# Fitting an antibody to a winged helix-turn-helix protein

How can an antibody grip a surface where acidic, basic and greasy side chains sit close together? Burying hydrophobic groups is usually favourable, but burying a charge without a partner is costly. An ArnR1-like winged helix-turn-helix domain-containing protein from Nitrosopumilus poses this problem to an antibody Fv.

Target sequence: MYERSKHPRKGKYLNYEKIILEFLIKQEDDVTAVTIRIHTKISKSSFYEVLGRLRYYGYVDWIGEPQDWTSFVGITQKGKNYLKKFLLG

Starting Fv: VH: EVQLLESGGGLVQPGGSLRLSCAASGLTISTYPMTWVRQAPGKGLEWVSGIDVEEGKTYYADSVKGRFTISRDNSKNTLYLQMNSLRAEDTAVYYCAKLADPSLHIEYWGQGTLVTVSS VL: DIQMTQSPSSLSASVGDRVTITCRSSQGIRKYLAWYQQKPEKAPQSLIYAASRLQSGVPSRFSGSGSGTDFTLTISNLQPEDFATYYCQQVLSSSFTFGGGTKVEIK

Predicted structure:
């Protein structure tokens, strides 16, 4: 299980969370992690770190092999609420 | 329109080598996961190998690991399967395939190229 | 690897029939299952993805259902062009395992 990071939240990580969740909320169905990364243009290392945080907090449901092309991601209701209250304001 | 065109199949002796090519048009192969699937005569479908987007992380079925190498040349928009140490059980039609971008099912299949391994 | 067990291996049916093909996975794969149709001497074609979604251009007489470990493909009002072999595939694991196939033959 991915544990919550103790690092201070950085501005670019908040921006990456917003970008990923905004992309996901527009999708009609789950999408692969690779699809999200390609369309959001976030670097591989930052992308998977941020996606792991979103999964840990329950904002996304991430199924399959993490790090690989065969993993599916969907936004949760908690993730939708978070996007409204904390990122879009 | 997406097209996938395989070539390079043929008759080869056991222990021999072949390189299969899959020329793509209507898509940029570096932006999608690509895979090879084979079908032995009269048999079902068997996944062989896959290659991830951009960085090219590669995956292999246990039956071909260490003998086959998937690769791509982005400047030619072409996927390859290098097949070494071929065995009779590798005899099959080999399909190049593009995975769909969000469901991961095979959205487009090539027409296949026949590899026959026979002494 | 996730094993995919498809049944029956073959069936005979008449035009107009309703046929059902099953696919079982050895582990839960949620909805991450696809169905393909293959006619003799042709490449397979995509039929259904995400267990129940029709690929563009596929007639509505085809339907898929199931989640977890048990899945079905149903063809209502079977047509002459539907006599083919059908394969399921799990797409959750990177091994992308196929079922053994079901040949649908004319009675």
């Amino acid at each position: 299980m991915y544990e919550r990071s103790k690092h201070p939240r950085k501005g670019k990580y908040l921006n990456y969370e917003k970008i990923i969740l905004e992309f996901l909320i527009k999708q009609e169905d789950d999408v692969t992690a690779v699809t999200i990364r390609i369309h959001t243009k976030i670097s591989k290392s930052s992308f998977y770190e941020v996606l792991g945080r979103l999964r840990y907090y329950g904002y996304v449901d991430w199924i399959g092999e993490p790090q690989d092309w065969t993993s599916f991601v969907g936004i949760t209701q908690k993730g939708k609420n978070y996007l409204k209250k904390f990122l879009l304001g | 329109e997406v097209q996938l065109l395989e070539s390079g199949g043929g008759l080869v002796q056991p222990g021999g080598s072949l390189r299969l090519s899959c020329a793509a048009s209507g898509l940029t192969i570096s932006t999608y996961p690509m895979t090879w699937v084979r079908q032995a005569p009269g048999k079902g479908l068997e996944w062989v190998s896959g290659i991830d987007v951009e960085e090219g992380k590669t995956y292999y079925a246990d039956s071909v690991k260490g003998r086959f190498t998937i690769s791509r040349d982005n400047s030619k928009n072409t996927l390859y399967l290098q097949m070494n140490s071929l065995r009779a059980e590798d005899t099959a039609v080999y399909y190049c395939a593009k995975l769909a971008d969000p469901s991961l099912h095979i959205e487009y299949w090539g027409q296949g190229t026949l590899v026959t391994v026979s002494s | 690897d996730i094993q995919m067990t498809q049944s029956p291996s073959s069936l005979s049916a008449s035009v107009g029939d309703r046929v059902t093909i099953t696919c079982r996975s050895s582990q839960g794969i949620r909805k991450y299952l696809a169905w393909y149709q293959q006619k003799p001497e042709k490449a397979p074609q995509s039929l259904i993805y995400a267990a129940s979604r029709l690929q563009s251009g596929v007639p509505s007489r085809f339907s898929g259902s199931g989640s977890g470990t048990d899945f079905t493909l149903t063809i209502s009002n079977l047509q002459p062009e539907d006599f083919a072999t059908y394969y399921c595939q799990q797409v959750l694991s990177s091994s992308f395992t196929f079922g053994g196939g079901t040949k649908v033959e004319i009675k």

All structures and binding effects here are computed, not measured. Numbering runs sequentially along each chain rather than following an antibody scheme. Binder residues are marked heavy or light, and all others belong to the target. Each round modifies the best design so far, and its swaps carry forward only if they improve on that design.

## The light-chain loops

Does light K31R affect how the antibody binds the target? It doesn't appear to, as predicted binding stays about level. This CDR-L1 swap keeps a positive charge. Neither it nor the starting design settles into a reliable pose, so there are no contacts to compare.

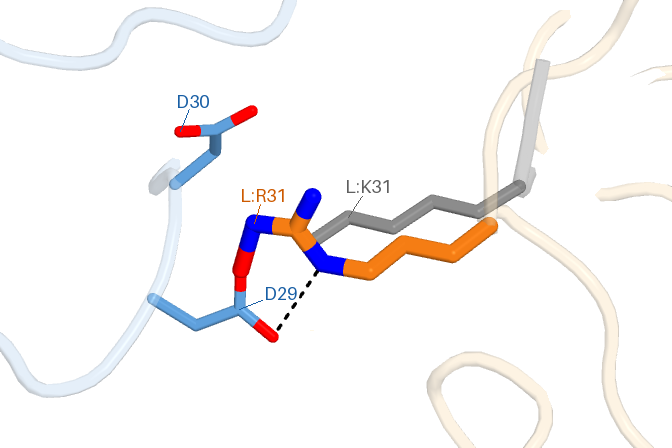
Light K31R with target D29 and D30; close-ups show the old side chain in gray, the new one in orange and target residues in blue. The close-ups each come from a single predicted structure, whose polar contacts are dashed; some don't hold up in repeat predictions, and the text doesn't count them.

Does light Y32D/F96S leave binding intact? No, it impairs predicted binding. Aromatic rings in CDR-L1 and CDR-L3 give way to small polar groups. Losing hydrophobic surface may be the cost, but the pose remains uncertain and neither swap is tested alone.

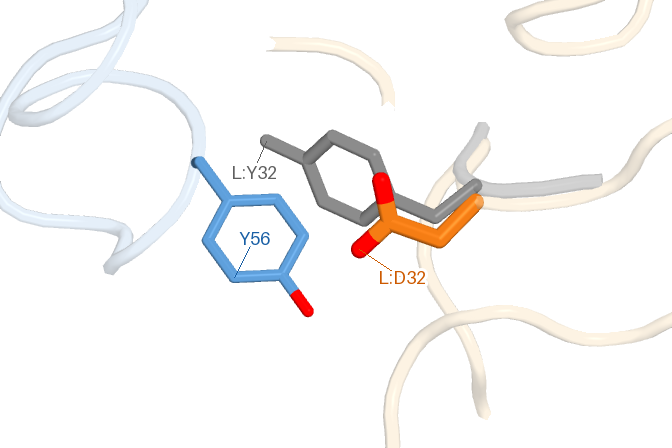
Light Y32D with target Y56, the old binder laid onto the new pose.

How does light R30N change binding? It leaves predicted binding much as it is. CDR-L1 loses a positive charge, but with no dependable pose before or after, this says little about what the position could contribute.

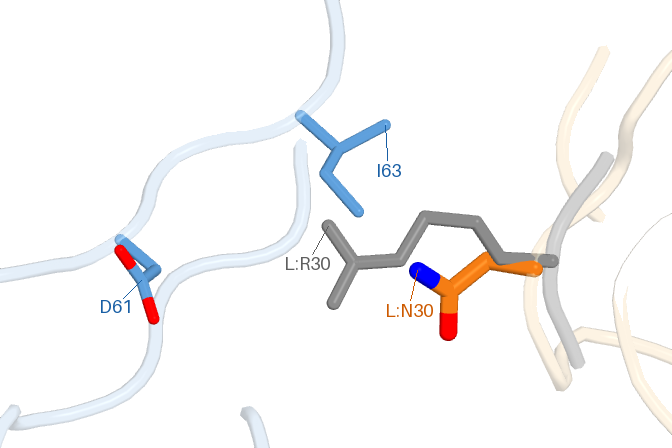
Light R30N with target D61 and I63.

What is the binding outcome of light Y32M/R53K? A predicted reduction. A flexible methionine replaces the CDR-L1 ring, while CDR-L2 keeps its charge. The antibody's placement is still unresolved, so contacts cannot explain the drop.

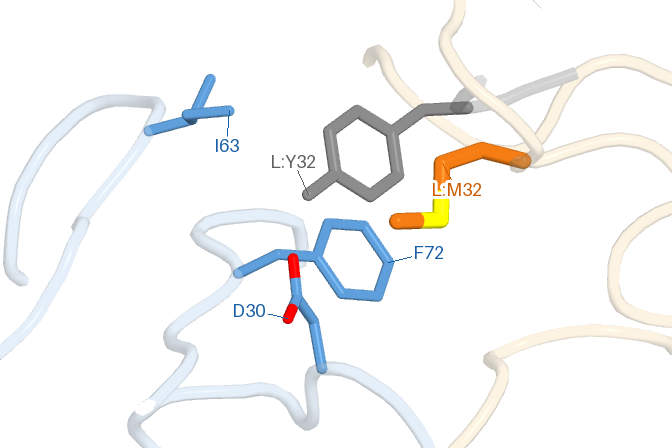
Light Y32M with target D30, I63 and F72.

## CDR-H3 and the surrounding loops

Is heavy E55N/L104T a neutral change? Yes, in the model it is. CDR-H2 loses an acid and CDR-H3 trades leucine for a smaller, more polar residue. Neither version docks convincingly, so these positions could still matter in a settled complex.

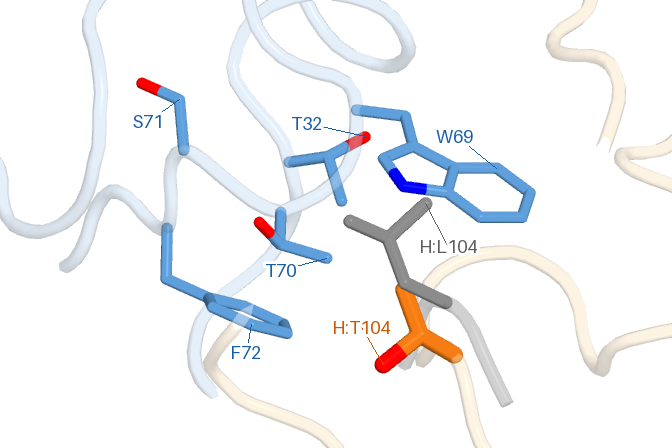
Heavy L104T with target T32, W69, T70, S71 and F72.

Would heavy D101Q help or hurt the interaction? It is predicted to help. A credible pose appears, with this CDR-H3 glutamine hydrogen-bonding to T32. That threonine closely follows the acidic run E28, D29 and D30, so a neutral amide may suit the area better than another negative charge. Heavy D101Q carries forward.

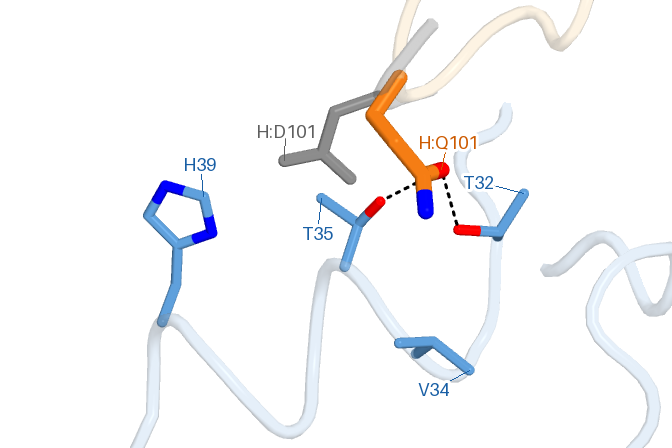
Heavy D101Q with target T32, V34, T35 and H39.

Does light R30A/L92V affect binding? It seems to: predicted binding weakens sharply. Before the swaps, light R30 forms a salt bridge with D61 and lies against I63. Light L92, in CDR-L3, touches I63 and F72, and its backbone hydrogen-bonds to T70. With both side chains shortened, the pose becomes unreliable. Lost charge pairing and lost packing are both plausible causes, and this round cannot separate them.

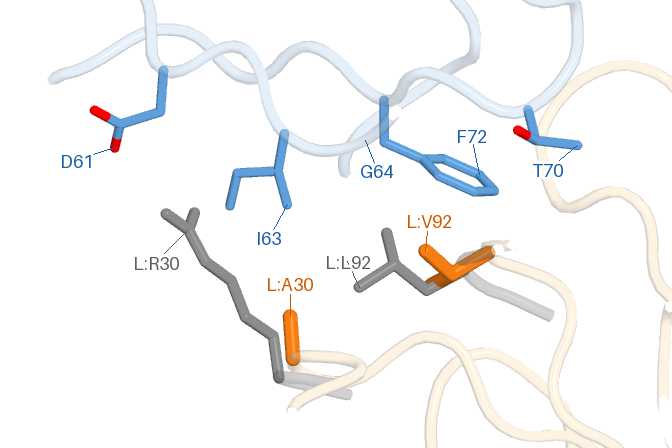
Light R30A/L92V with target D61, I63, G64, T70 and F72.

Does heavy P102L leave binding intact? No, modelled binding suffers. The CDR-H3 proline rests against V31, and leucine keeps that contact while also reaching T35. The contacts do not explain the loss, but they show that touching more of the target need not help.

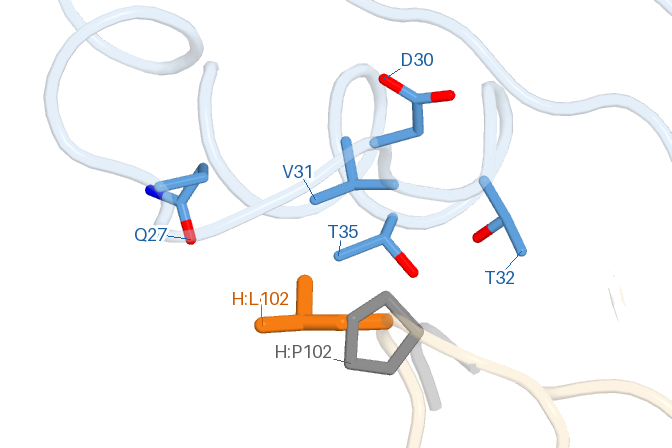
Heavy P102L with target Q27, D30, V31, T32 and T35.

## CDR-H2 and CDR-L1

How does heavy D52W/E54Y change binding? It severely erodes predicted binding. In CDR-H2, heavy D52 sits against W69, while heavy E54 pairs with R37 and touches I38 on a target helix. With two aromatics in their place, no trustworthy pose remains. The swaps remove the partner for R37 and may crowd the interface, though either could be responsible.

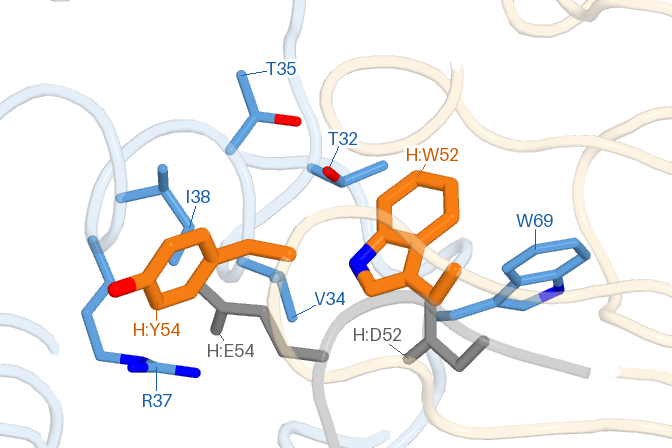
Heavy D52W/E54Y with target T32, V34, T35, R37, I38 and W69.

What is the binding outcome of heavy E55D? No meaningful shift is predicted. The shorter acid keeps the salt bridge with K44, suggesting that this pairing tolerates either length. Elsewhere, light K31 loses its salt bridge with D30 and light L92 leaves F72, with little net effect.

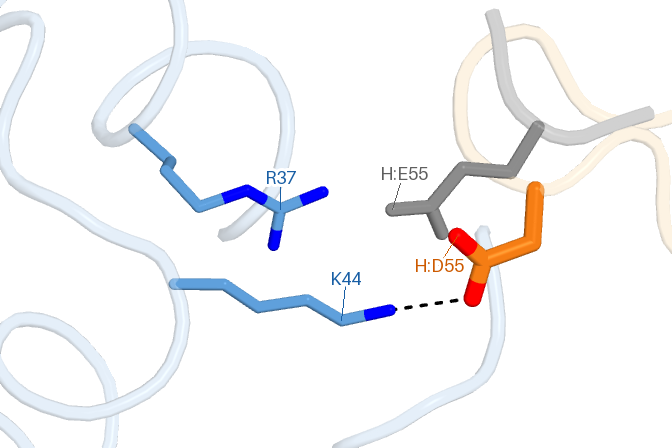
Heavy E55D with target R37 and K44.

Is light Y32R a neutral change? No, it is strongly detrimental in the model. The tyrosine hydrogen-bonds to D30 and nestles against D30, I63 and F72, whereas arginine leaves the pose undefined. A positive charge might look attractive near D30, but it probably fits poorly against the hydrophobic I63 and F72.

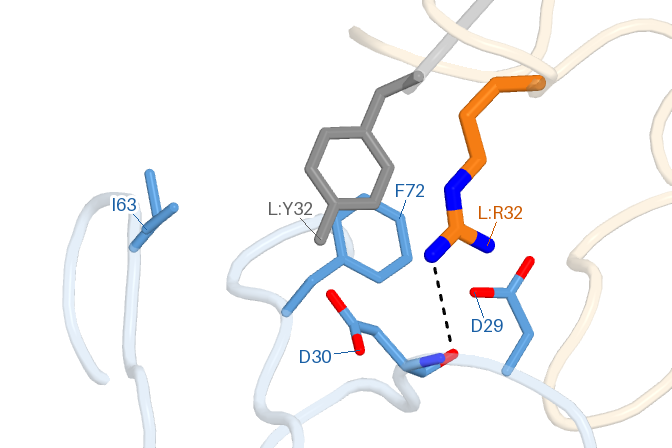
Light Y32R with target D29, D30, I63 and F72.

Would heavy G50F help or hurt the interaction? It is predicted to hurt badly. This CDR-H2 glycine only grazes W69, and with phenylalanine the model can no longer place the antibody reliably. The likely reason is space: a large ring may occupy room needed by the tryptophan or by neighbouring antibody side chains.

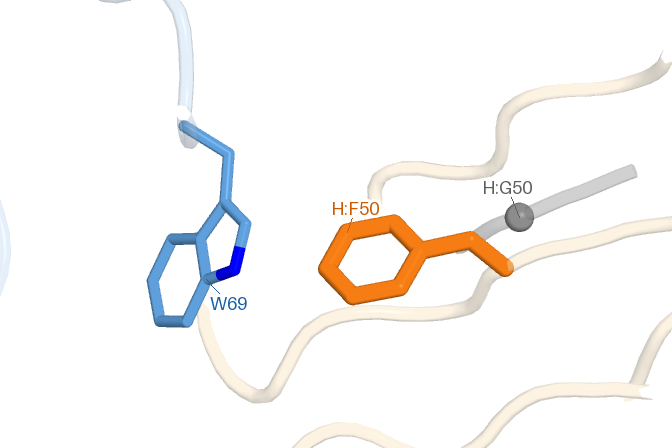
Heavy G50F with target W69.

## Around the target's T32 and W69 loops

Does heavy P102K affect binding? It seems to: predicted binding improves greatly. Where proline touches only V31, lysine lies along V31 and T35, hydrogen-bonds to Q27 and makes a backbone-to-backbone hydrogen bond with T32. Leucine also reaches T35 and also frees the backbone NH that proline lacks, yet it fares worse. The advantage therefore probably involves lysine's polar tip, which finds Q27 and brings positive charge toward an acidic loop. Heavy P102K joins the best design so far.

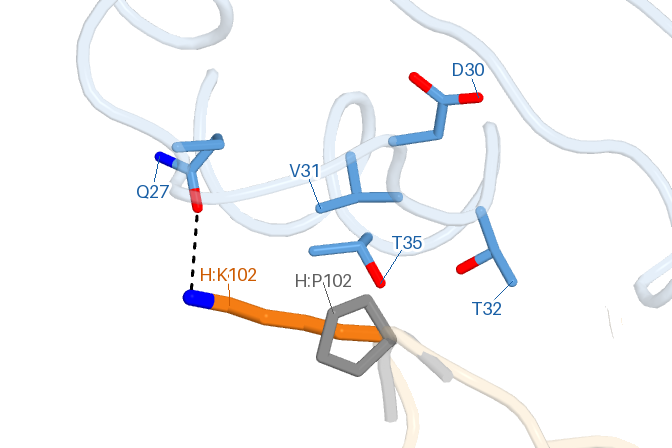
Heavy P102K with target Q27, D30, V31, T32 and T35.

Does heavy Y59H leave binding intact? Yes, predicted binding is essentially untouched. The CDR-H2 tyrosine hydrogen-bonds to D68 and leans on D68 and W69. Histidine hydrogen-bonds to both but packs only against W69. Either polar ring appears adequate here, and tyrosine stays.

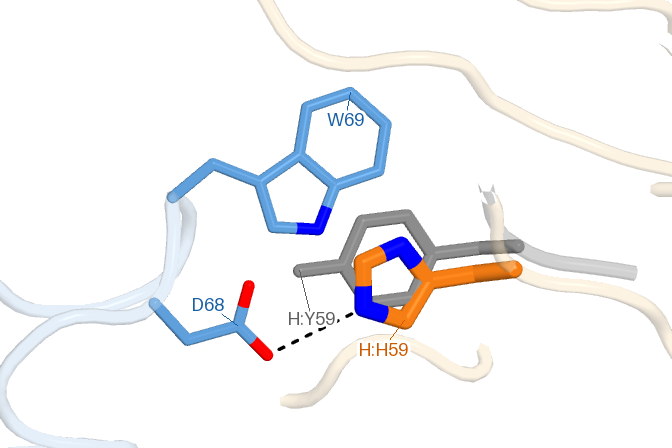
Heavy Y59H with target D68 and W69.

How does heavy Q101N with light L92F change binding? It leaves computed binding about the same. Heavy N101 retains the backbone hydrogen bonds to T32 and T35, but gives up glutamine's side-chain bond to T32 and its packing against T35. Light F92 keeps I63, loses F72 and gains a backbone hydrogen bond to T70. New hydrogen bonds also link heavy Y59 to W69, and light S94 to D68 and W69, so gains may offset losses.

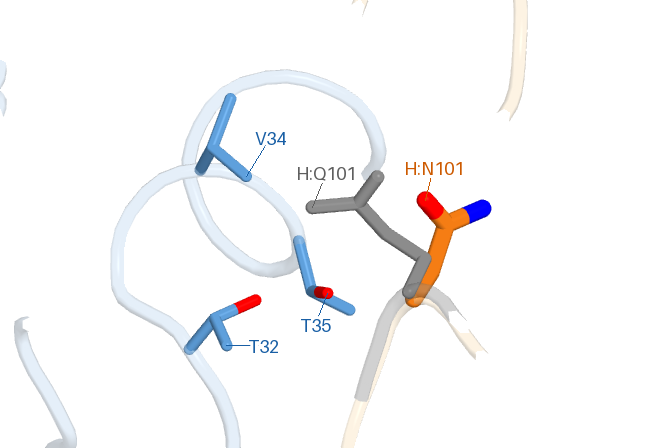
Heavy Q101N with target T32, V34 and T35.

What is the binding outcome of heavy D52E? The model shows no real shift. Glutamate preserves the contact with W69 and adds a hydrogen bond to its backbone, but also brings its negative charge close to D68. Repulsion may cancel the benefit of the new bond.

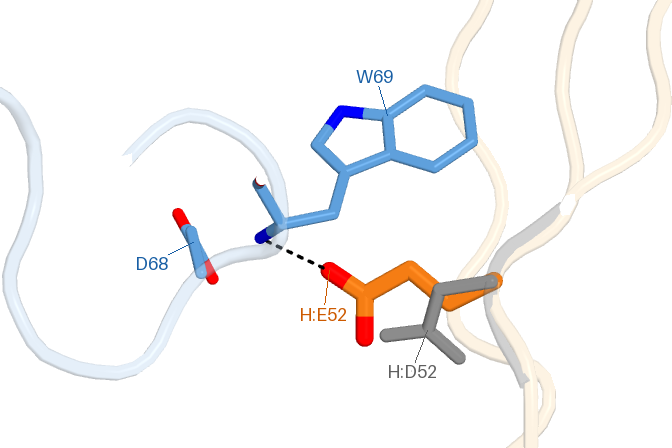
Heavy D52E with target D68 and W69.

Is heavy P33S with light F96Q a neutral change? No, it is predicted to be detrimental. Both positions, in CDR-H1 and CDR-L3, still touch W69, but light Q96 loses the contact that phenylalanine makes with T70. Heavy Q101 also stops packing against T35, while heavy K57 gains a salt bridge with D68. Polar side chains may make a poorer lining for the tryptophan, although neither swap can be blamed alone.

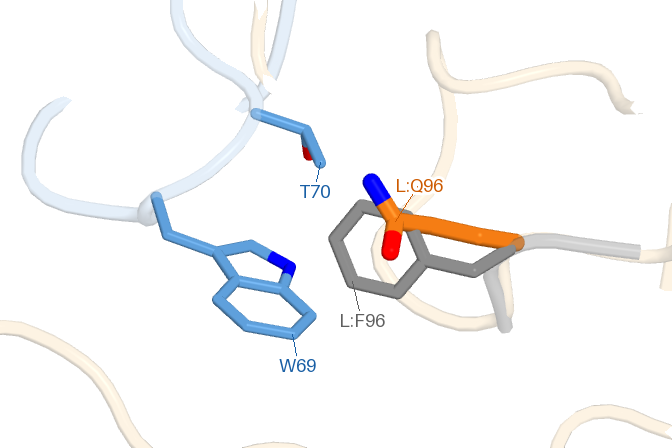
Light F96Q with target W69 and T70.

Would light Y32L/S93G help or hurt the interaction? It is predicted to help. Light L32 packs against F72, giving up tyrosine's contact with I63 and hydrogen bond to D30. Light S93 only brushes T70, and glycine makes no lasting contact.

Several neighbours also change partners. Heavy L104 gains contact with W69, light R30 pairs with D30, and light A50 meets D29. Meanwhile, light K31 loses its salt bridge with D29, light R53 its hydrogen bond to the E28 backbone, and light L92 its contact with F72. The smaller residues may let the loops settle more favourably, but the credit belongs to the pair, and both swaps are kept.

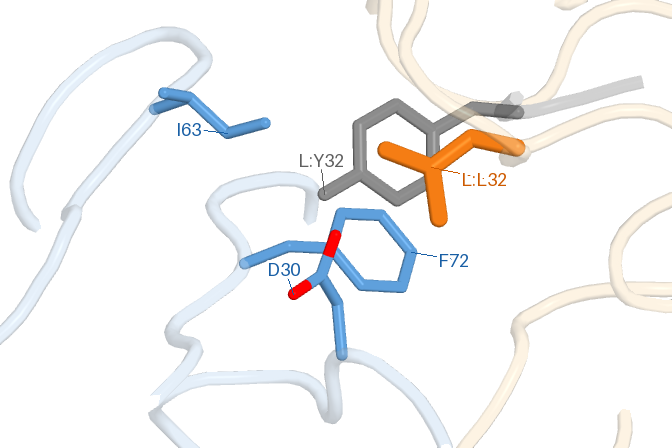
Light Y32L with target D30, I63 and F72.

## What this target wants from a binder

The best design overall combines heavy D101Q/P102K with light Y32L/S93G. Its predicted binding is far better than that of the starting design, and its interface is modelled with confidence.

Final Fv: VH: EVQLLESGGGLVQPGGSLRLSCAASGLTISTYPMTWVRQAPGKGLEWVSGIDVEEGKTYYADSVKGRFTISRDNSKNTLYLQMNSLRAEDTAVYYCAKLAQKSLHIEYWGQGTLVTVSS VL: DIQMTQSPSSLSASVGDRVTITCRSSQGIRKLLAWYQQKPEKAPQSLIYAASRLQSGVPSRFSGSGSGTDFTLTISNLQPEDFATYYCQQVLGSSFTFGGGTKVEIK

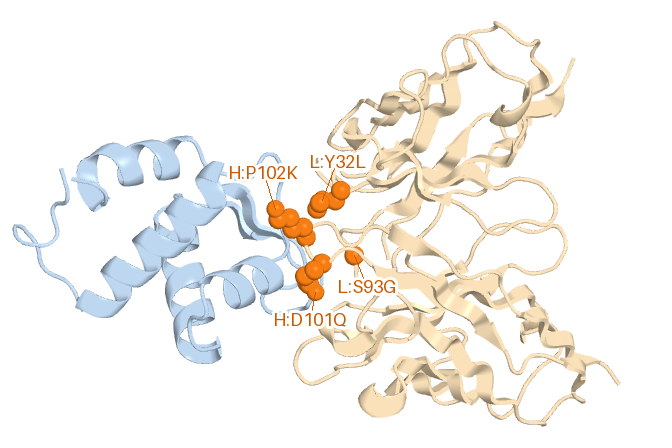
The whole final complex, with the target in pale blue, the binder in pale orange and side chains that differ from the start as orange spheres.

The predictions favour a CDR-H3 that hydrogen-bonds to T32 and T35, with a neutral amide at heavy 101 and a lysine at heavy 102 that reaches Q27. These two positions give the clearest gains from single swaps.

They also favour a largely hydrophobic cradle for W69, formed by heavy L99, heavy L104 and light F96, with room left at heavy 50. At its edge sit an acid at heavy 52 and a polar ring at heavy 59 that bonds to D68. Light L32 and heavy L104 cover F72, while light L92 covers I63.

Complementary charges complete the modelled interface. Acids at heavy 54 and 55 meet R37 and K44, light R30 meets D30 and D61, and light R53 meets E28 and D29. Not all of these pairings are tested individually.

The predictions argue against aspartate at heavy 101, leucine at heavy 102, a bulky ring at heavy 50 and arginine at light 32. As paired changes, they also disfavour aromatics at heavy 52 and 54, shortening light 30 and 92, and polar replacements at heavy 33 and light 96.